The target is a BrnT family toxin from Pseudomonas.

Target sequence: MLIIYCGYDNRIRITYDPAKDACNVEERGLPFALVRDFEWSTALILEDDRFGYGKCRYRAMGYIGVRLHVVVFTPRGDAVHVISLRKANKREVKNYDQETQP

Starting nanobody, numbered sequentially along the chain: QVQLQESGGGLVQAGGSLRLSCAKSGRAFSLINMGWFRQAPGKEREFVAAINGIFGTPNYADSVKGRFTILRDKGMNTAYLQMNSLEPEDTAVYYCAATNLFTNDLSDAQFWGQGTQVTVSS

A model of the two together, with the target as the first chain:
């Protein structure tokens, strides 16, 4: 298990499985370490109750740089344990814009 | 601008119950930490309860443990404070507080409500 800290708030601990990270890099070119730059303060976060895991999962839609991403994670102790990372699709970008407009 | 709106305050007899709600107004980002503070006349504002929407572990002031329960909705837009076994000493203005950071420390919370009065008569 690897541990990193959020770049803008080092009180946020981020962990991940190196094997899942390697799979994500191979399949999508996105190392989980990029989550250190994820903008939690402007994210839309929903609890994902879809079964199969026996514990709470969350889907966070937010920016890494100028590009909207989707991070799937689960709480583990006081850490954000990353399960997957991908770029948001056009439908998700549209939904994010609608939900976050004033 | 994100604004918090409390509701559910009022007058209740000692031993009774009230449920406070706090909802953010507008279409805003997820508020990860939400909680409640209270201020009685002549006293400093004191922490009551907080809940982190991700880690789910509530935190309570000792004076309310076992009597109050903090809850949140899954969309991280609303927090609730279920207040049971109310005592006259619980009389105060109750303020909702929130931040979009992961910390449970709401003392410097970014967002505050205007407060709702809770009065517990003997």
């Amino acid at each position: 298990m690897l541990i990193i800290y959020c770049g803008y708030d080092n009180r946020i601990r981020i962990t991940y499985d190196p094997a899942k990270d390697a799979c994500n890099v191979e399949e999508r070119g996105l190392p989980f370490a990029l989550v250190r730059d994820f903008e939690w303060s402007t994210a839309l976060i929903l609890e994902d109750d879809r079964f199969g895991y026996g514990k709470c999962r969350y889907r966070a839609m937010g920016y890494i740089g100028v590009r909207l991403h989707v991070v799937v994670f689960t709480p583990r102790g006081d850490a954000v344990h990353v399960i997957s990372l991908r770029k948001a699709n056009k439908r998700e970008v549209k939904n994010y814009d609608q939900e976050t407009q004033p | 601008q994100v604004q918090l709106q409390e509701s559910g305050g009022g007058l209740v007899q000692a031993g009774g119950s009230l449920r406070l709600s706090c909802a953010k107004s507008g279409r805003a980002f997820s508020l990860i930490n939400m909680g409640w503070f209270r201020q009685a006349p002549g006293k400093e504002r004191e922490f009551v309860a907080a809940i982190n929407g991700i880690f789910g572990t509530p935190n309570y002031a000792d004076s309310v443990k076992g009597r109050f329960t903090i809850l949140r909705d899954k969309g991280m837009n609303t927090a609730y404070l279920q207040m049971n076994s109310l005592e006259p000493e619980d009389t105060a203005v109750y303020y909702c507080a929130a931040t979009n950071l992961f910390t449970n420390d709401l003392s410097d919370a970014q967002f505050w409500g205007q407060g709702t009065q809770v009065t517990v008569s003997s």

Everything said here about binding is inferred from predicted structures, and nothing has been measured.

The first round combines three mutations: F29Q in CDR1, F55G in CDR2 and T103P in CDR3. In the starting design, F29 packs against the target's T42 and T100, F55 covers P75, D78 and A79, and T103 sits against R11. Following F29Q, F55G and T103P, the modelled binder–target complex shows severely impaired binding, so the starting design remains the current lead. The variant's pose is too uncertain to read new contacts. A likely reason is the loss of two aromatic rings at once, since glycine has no side chain to cover P75 and A79, but the three effects can't be separated.

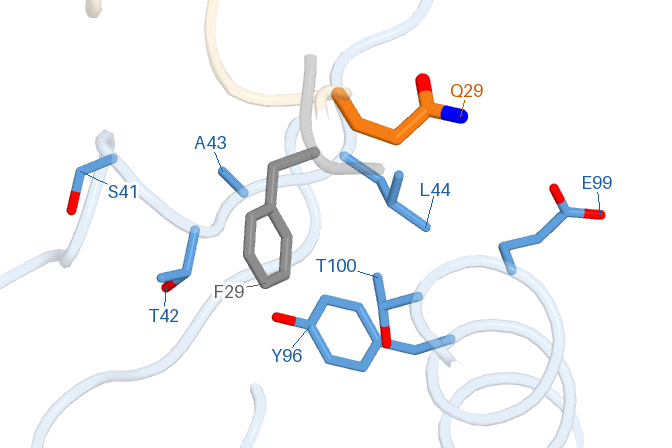
Close-up of F29Q laid onto the earlier design's pose, near T42, E99 and T100, with the old side chain gray, the new one orange and the target's residues blue. In every panel, a dashed line is a polar contact in that particular model; the text follows the consensus of the predictions, so the two can differ.

The next round pairs I32M in CDR1 with T103Q in CDR3. In the lead, I32 packs on the target's I45, a strand residue, while T103 again rests on R11. Benchmarked against the current lead, the I32M/T103Q variant is predicted to rank lower for binding, and it is dropped. Its pose isn't reliable enough to show where M32 or Q103 ends up. Both new side chains are longer and more flexible than the old ones, which may make them harder to hold in place.

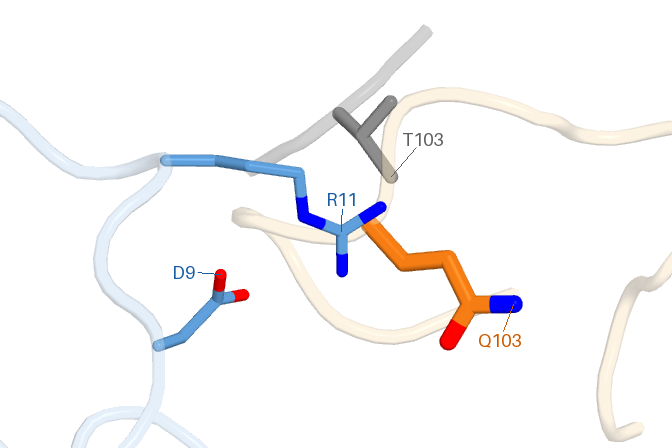
Close-up of T103Q laid onto the earlier design's pose, with the target's D9 and R11.

Now F29M in CDR1 goes in with F55W in CDR2. The residues being replaced are the same two phenylalanines, F29 against T42 and T100 and F55 against P75, D78 and A79. If F29M and F55W are introduced into the binder, the prediction is that binding to the target will weaken, so the lead doesn't change. The contacts can't be read with confidence here either. W55 keeps an aromatic ring but is bulkier than phenylalanine, and M29 has no ring at all; either change could contribute.

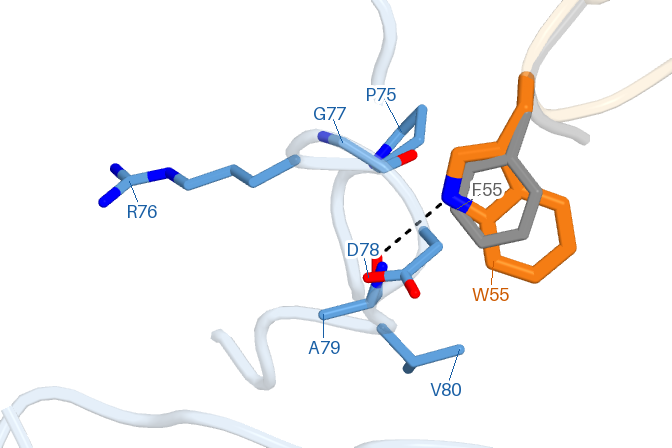
Close-up of F55W with the target's P75, G77, D78 and A79.

The fourth round changes N33D in CDR1 and L101G in CDR3. Neither residue does much in the lead: N33 has no steady contact with the target, and L101 only grazes R11. Predicted affinity for the N33D/L101G variant goes down, and the lead stays. With no dependable pose, the contacts don't explain the drop. Glycine could loosen the CDR3 loop, but that is only an inference.

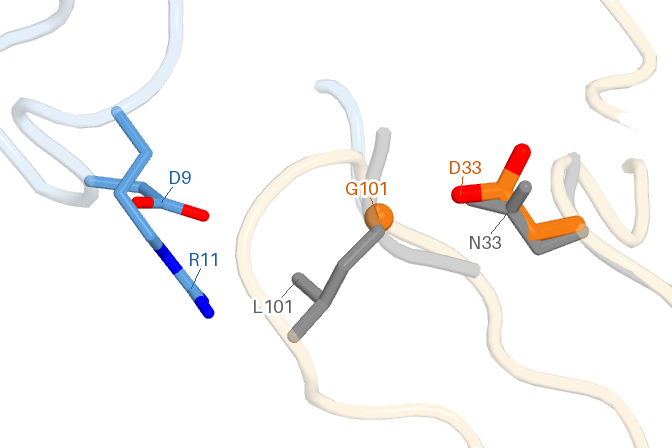
Close-up of L101G and N33D laid onto the earlier design's pose, with the target's D9 and R11.

Next come G53F in CDR2 and S107D in CDR3. G53 makes a hydrogen bond to the target's Y58 through its backbone, and S107 has no steady contact. Following G53F and S107D, the predicted binder–target complex shows improved binding, and both mutations are carried forward in a new lead. Surprisingly, F53 now only brushes Y58, and D107 still touches nothing steadily. Elsewhere, the binder's T103 gains a hydrogen bond to R11. The gain may be indirect, and the contacts don't say which mutation brings it.

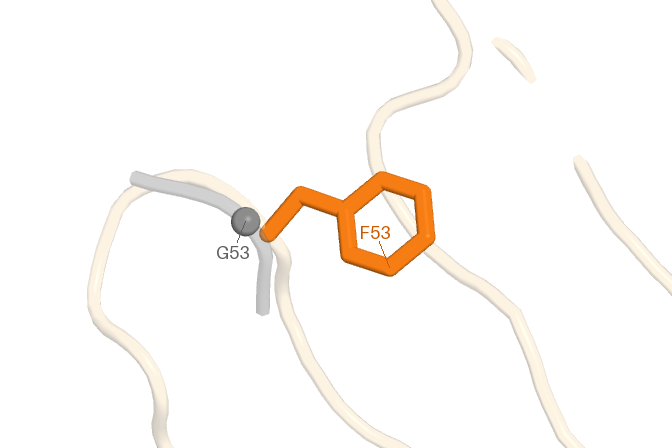
Close-up of G53F, where no target residue is close enough to be drawn.

With F53 and D107 in place, the next round tries F29L in CDR1 and L101R in CDR3. In this lead F29 packs on T42, and L101 now packs on the target's Y8. Benchmarked against the current lead, the F29L/L101R variant is predicted to rank lower for binding, so neither mutation is kept. L29 still reaches T42, but R101 has no steady partner. Two hydrogen bonds also disappear: the one between the backbones of S30 and A43, and the one from T103 to R11. Their loss probably matters, though it can't be assigned to either mutation.

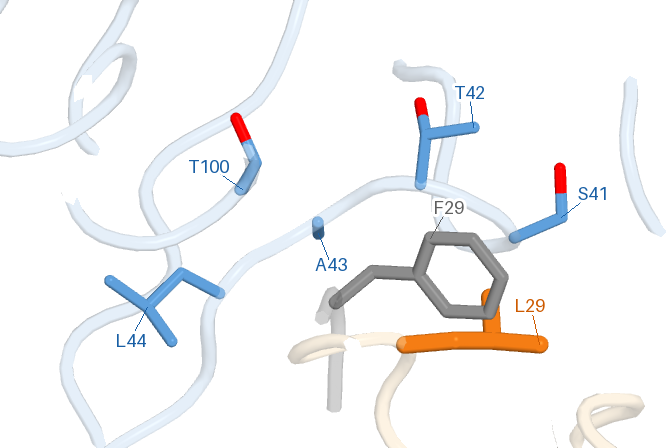
Close-up of F29L with the target's T42, A43, L44 and T100.

L101F and F102A, neighbors in CDR3, are tested together. L101 packs on Y8, while F102 is buried against the target's I12, W40 and V80. If L101F and F102A are introduced into the binder, binding to the target is predicted to weaken greatly, and the lead is unchanged. The new pose is too uncertain to interpret. The likeliest reason is that alanine is far too small to replace a phenylalanine ring among three hydrophobic residues, although L101F may add to the damage.

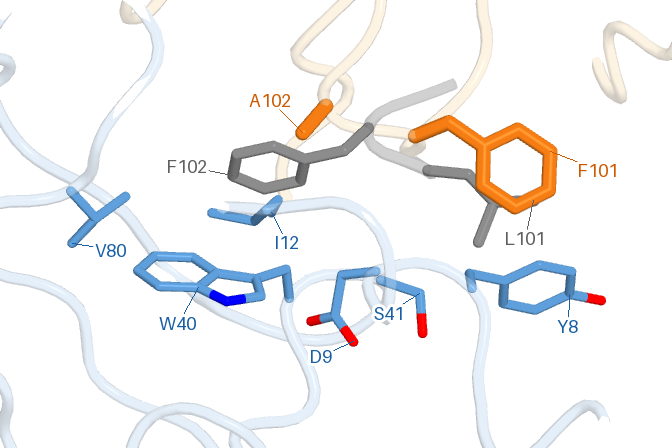
Close-up of F102A and L101F with the target's Y8, I12, W40 and V80.

The following round makes R27G in CDR1 and T103E in CDR3. R27 uses its side chain to hydrogen bond to the backbone of the target's Q98, and T103 hydrogen bonds to R11. Predicted affinity for the R27G/T103E variant stays about the same, so the lead isn't replaced. G27 makes no steady contact, and E103 just skims Y5, G7 and N10. The binder loses I32's packing on I45 and F102's on V80, but gains A28 against T100 and a hydrogen bond from R72 to Y58. These gains and losses plausibly offset each other.

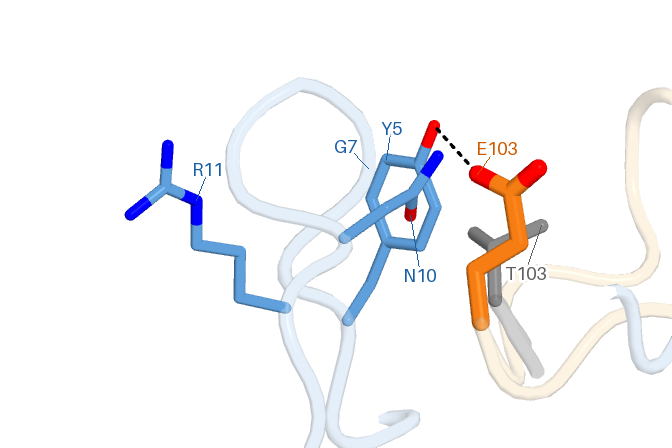
Close-up of T103E with the target's Y5, G7, N10 and R11.

F102 is changed again, this time as F102N alongside T103N. The lead has F102 packed on I12, W40 and V80, and T103 bonded to R11. Following F102N and T103N, the modelled binder–target complex shows severely impaired binding, and the lead stands. No trustworthy pose comes out. Asparagine is polar and lacks a ring, so it's a poor match for a hydrophobic pocket, which probably accounts for much of the fall even though T103N is there too.

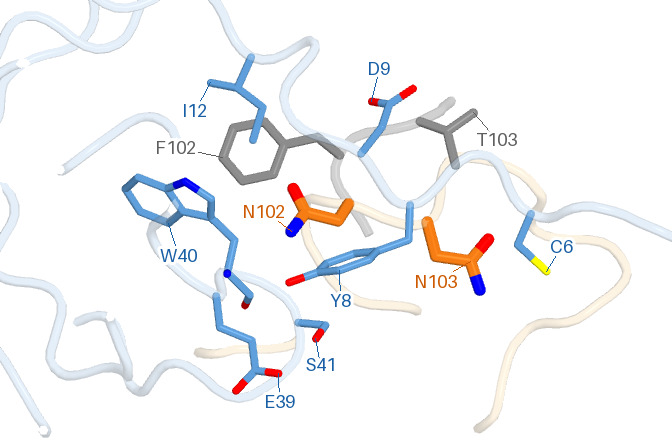
Close-up of F102N and T103N with the target's Y8, I12 and W40.

Three mutations follow, one in each CDR: I32F, I54Y and N100S. I32 packs on I45, I54 packs on I45 and F73, and N100 both packs on the target's S41 and hydrogen bonds to its backbone. Benchmarked against the current lead, the I32F/I54Y/N100S variant is predicted to rank far lower for binding, and it is set aside. Its contacts can't be read reliably. Tyrosine may simply be too large and polar where I54 sits, but the round doesn't isolate any of the three.

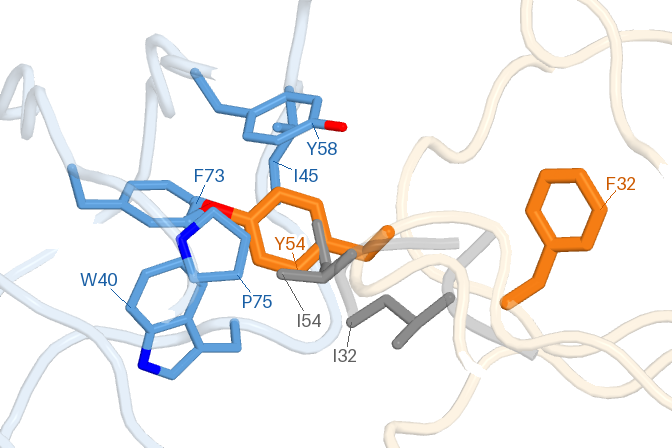
Close-up of I54Y and I32F with the target's I45, Y58, F73 and P75.

F55K in CDR2 is paired with N100G in CDR3. F55 lies on P75, D78 and A79, and N100 holds S41 by packing and by its side-chain hydrogen bond to the backbone. If F55K and N100G are introduced into the binder, binding to the target is predicted to weaken greatly, so the lead is retained. The pose is again unclear. Lysine could in principle be drawn to the acidic D78, but it gives up the ring that covers P75 and A79, while glycine has no side chain to bond with S41. Both losses are plausible causes.

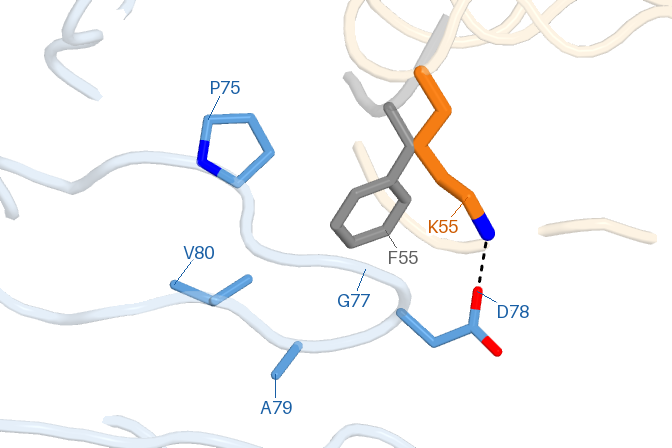
Close-up of F55K with the target's P75, D78, A79 and V80.

N33A in CDR1 and L101K in CDR3 come next. N33 has no steady contact, and L101 packs on Y8. Predicted affinity for the N33A/L101K variant goes up, so A33 and K101 join F53 and D107 in a new lead. Yet neither new residue holds the target steadily, and the model also loses I32's packing on I45 and T103's hydrogen bond to R11. The listed contacts don't explain the improvement, and the two mutations can't be told apart.

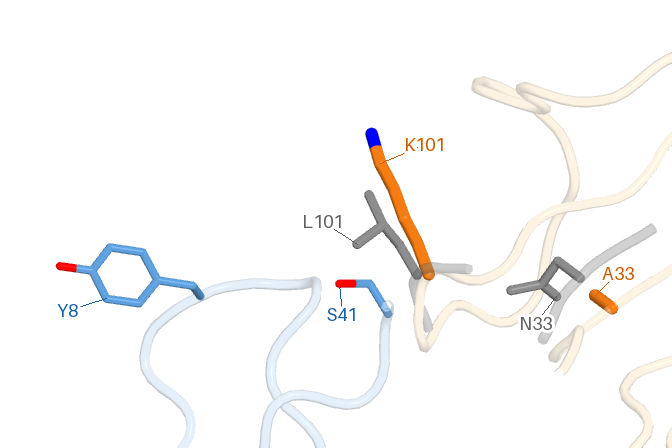
Close-up of L101K and N33A with the target's Y8 and S41.

From this lead, the next round combines R27K, F29L and I54V. R27 lightly touches Q98, E99 and Q101; F29 packs on T42 and T100; I54 packs on Y58 and F73, and its backbone hydrogen bonds to Y58. Following R27K, F29L and I54V, the predicted binder–target complex shows severely impaired binding, and the lead holds. K27 and L29 keep their predecessors' contacts, but V54 reaches only F73. Valine is smaller than isoleucine, so the lost hold on Y58 is a reasonable suspect, though not a proven one.

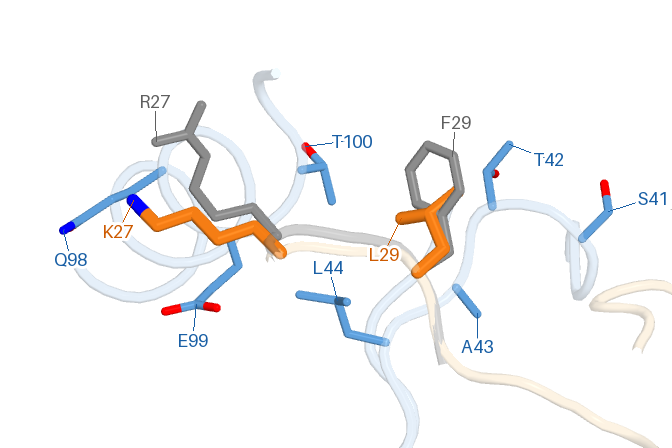
Close-up of F29L and R27K with the target's T42, Q98, E99 and T100.

Another triple follows: A28T in CDR1, with N52H and G56D in CDR2. A28 only skims L44 and E99, and neither N52 nor G56 has a steady contact. Benchmarked against the current lead, the A28T/N52H/G56D variant is predicted to rank higher for binding, and all three mutations are carried forward in a new lead. T28 now forms a backbone-to-backbone hydrogen bond with E99, and the neighboring R27 packs on E99 as well. I54 loses its backbone bond to Y58, while H52 and D56 remain without steady contacts. The firmer grip on E99 is the likeliest benefit, but H52 and D56 could also help indirectly.

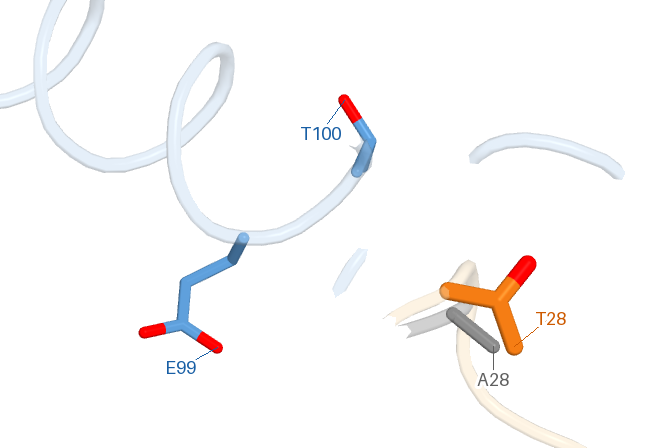
Close-up of A28T with the target's E99 and T100.

Against this lead, F29L in CDR1 is tried with F55Y in CDR2. F29 packs on T42 and T100, and F55 on P75, D78 and A79. If F29L and F55Y are introduced into the binder, the prediction is that binding to the target will weaken greatly, so both are rejected. L29 keeps its two contacts, while Y55 keeps P75 and D78 but loses A79. T28's bond with E99 and S30's packing on L44 also go. Tyrosine's added hydroxyl may fit poorly beside A79, but the wider losses suggest a shared effect.

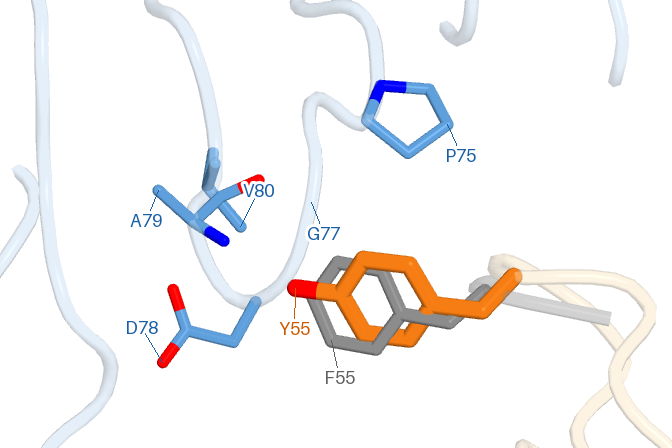
Close-up of F55Y with the target's P75, D78 and A79.

T28I in CDR1 and F53L in CDR2 revisit two positions altered earlier. T28 shares its backbone hydrogen bond with E99, and F53 makes one to Y58 through its own backbone. Predicted affinity for the T28I/F53L variant goes down, and the lead is kept. I28 merely grazes L44, E99 and T100, whereas L53 keeps its bond. I54 and R72 each gain a hydrogen bond to Y58, but S30 no longer packs on L44. The weakened hold on E99 probably outweighs those gains.

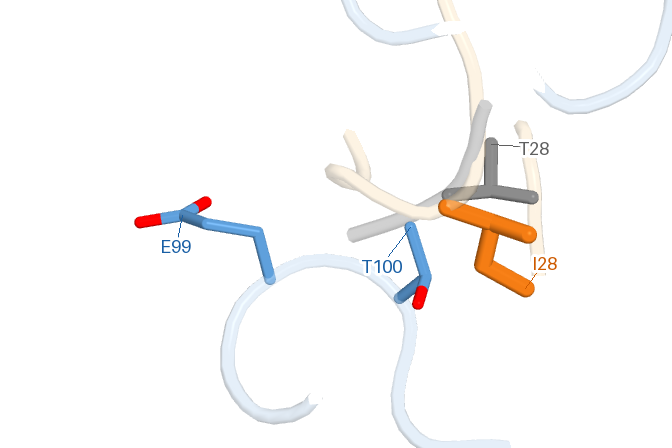
Close-up of T28I with the target's E99 and T100.

R27K in CDR1 is then combined with F53Y in CDR2. R27 hydrogen bonds through its side chain to the backbone of Q98 and packs on E99; F53 bonds to Y58 through its backbone. Following R27K and F53Y, the modelled binder–target complex shows impaired binding, so the lead remains. Both new residues keep those contacts, F29 adds packing on S41, and R72 gains a hydrogen bond to Y58. The one listed loss is M76's packing on Y58, which seems too little to explain the result with confidence.

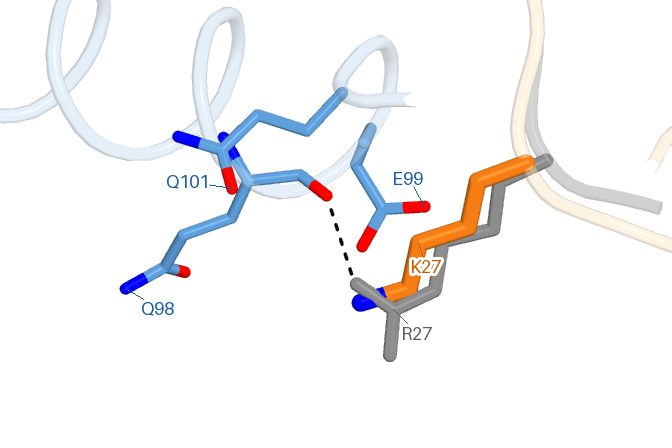
Close-up of R27K with the target's Q98, E99 and Q101.

The best design overall is therefore the lead carrying A28T, N33A, N52H, G53F, G56D, L101K and S107D. It is predicted to bind far better than the starting nanobody, with a confidently modelled interface.

Final nanobody: QVQLQESGGGLVQAGGSLRLSCAKSGRTFSLIAMGWFRQAPGKEREFVAAIHFIFDTPNYADSVKGRFTILRDKGMNTAYLQMNSLEPEDTAVYYCAATNKFTNDLDDAQFWGQGTQVTVSS

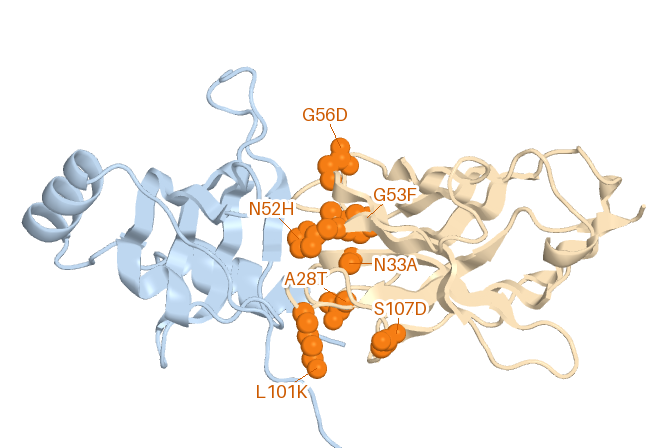
The whole final complex, with the target pale blue, the binder pale orange and the side chains that differ from the start shown as orange spheres.

What the predictions favor is a binder that fills this target's hydrophobic surfaces and secures its edges with hydrogen bonds. F102 should stay a large aromatic against I12, W40 and V80; alanine and asparagine both accompany steep losses. F55 suits P75, D78 and A79, and glycine, tryptophan, lysine and tyrosine all appear in weaker variants. F29 also looks worth keeping beside T42 and T100, even though leucine can preserve those contacts. I54 seems to need its medium-sized hydrophobic side chain, as both tyrosine and valine appear in much weaker designs. All these substitutions were tested in company, so the evidence for each is suggestive.

Around the edges, N100 is best left to hold S41, and T28 with R27 favors a firm hold on E99 and Q98. R27 is less certain, because losing it alongside T103E costs almost nothing. T103's bond to R11 appears dispensable, since the lead improves without it. Phenylalanine at 53, lysine at 101 and alanine at 33 belong to the best design, but their direct contacts don't explain why. The safest course is to avoid shrinking the aromatics or putting polar groups into the hydrophobic pocket, and to test the unexplained positions one at a time.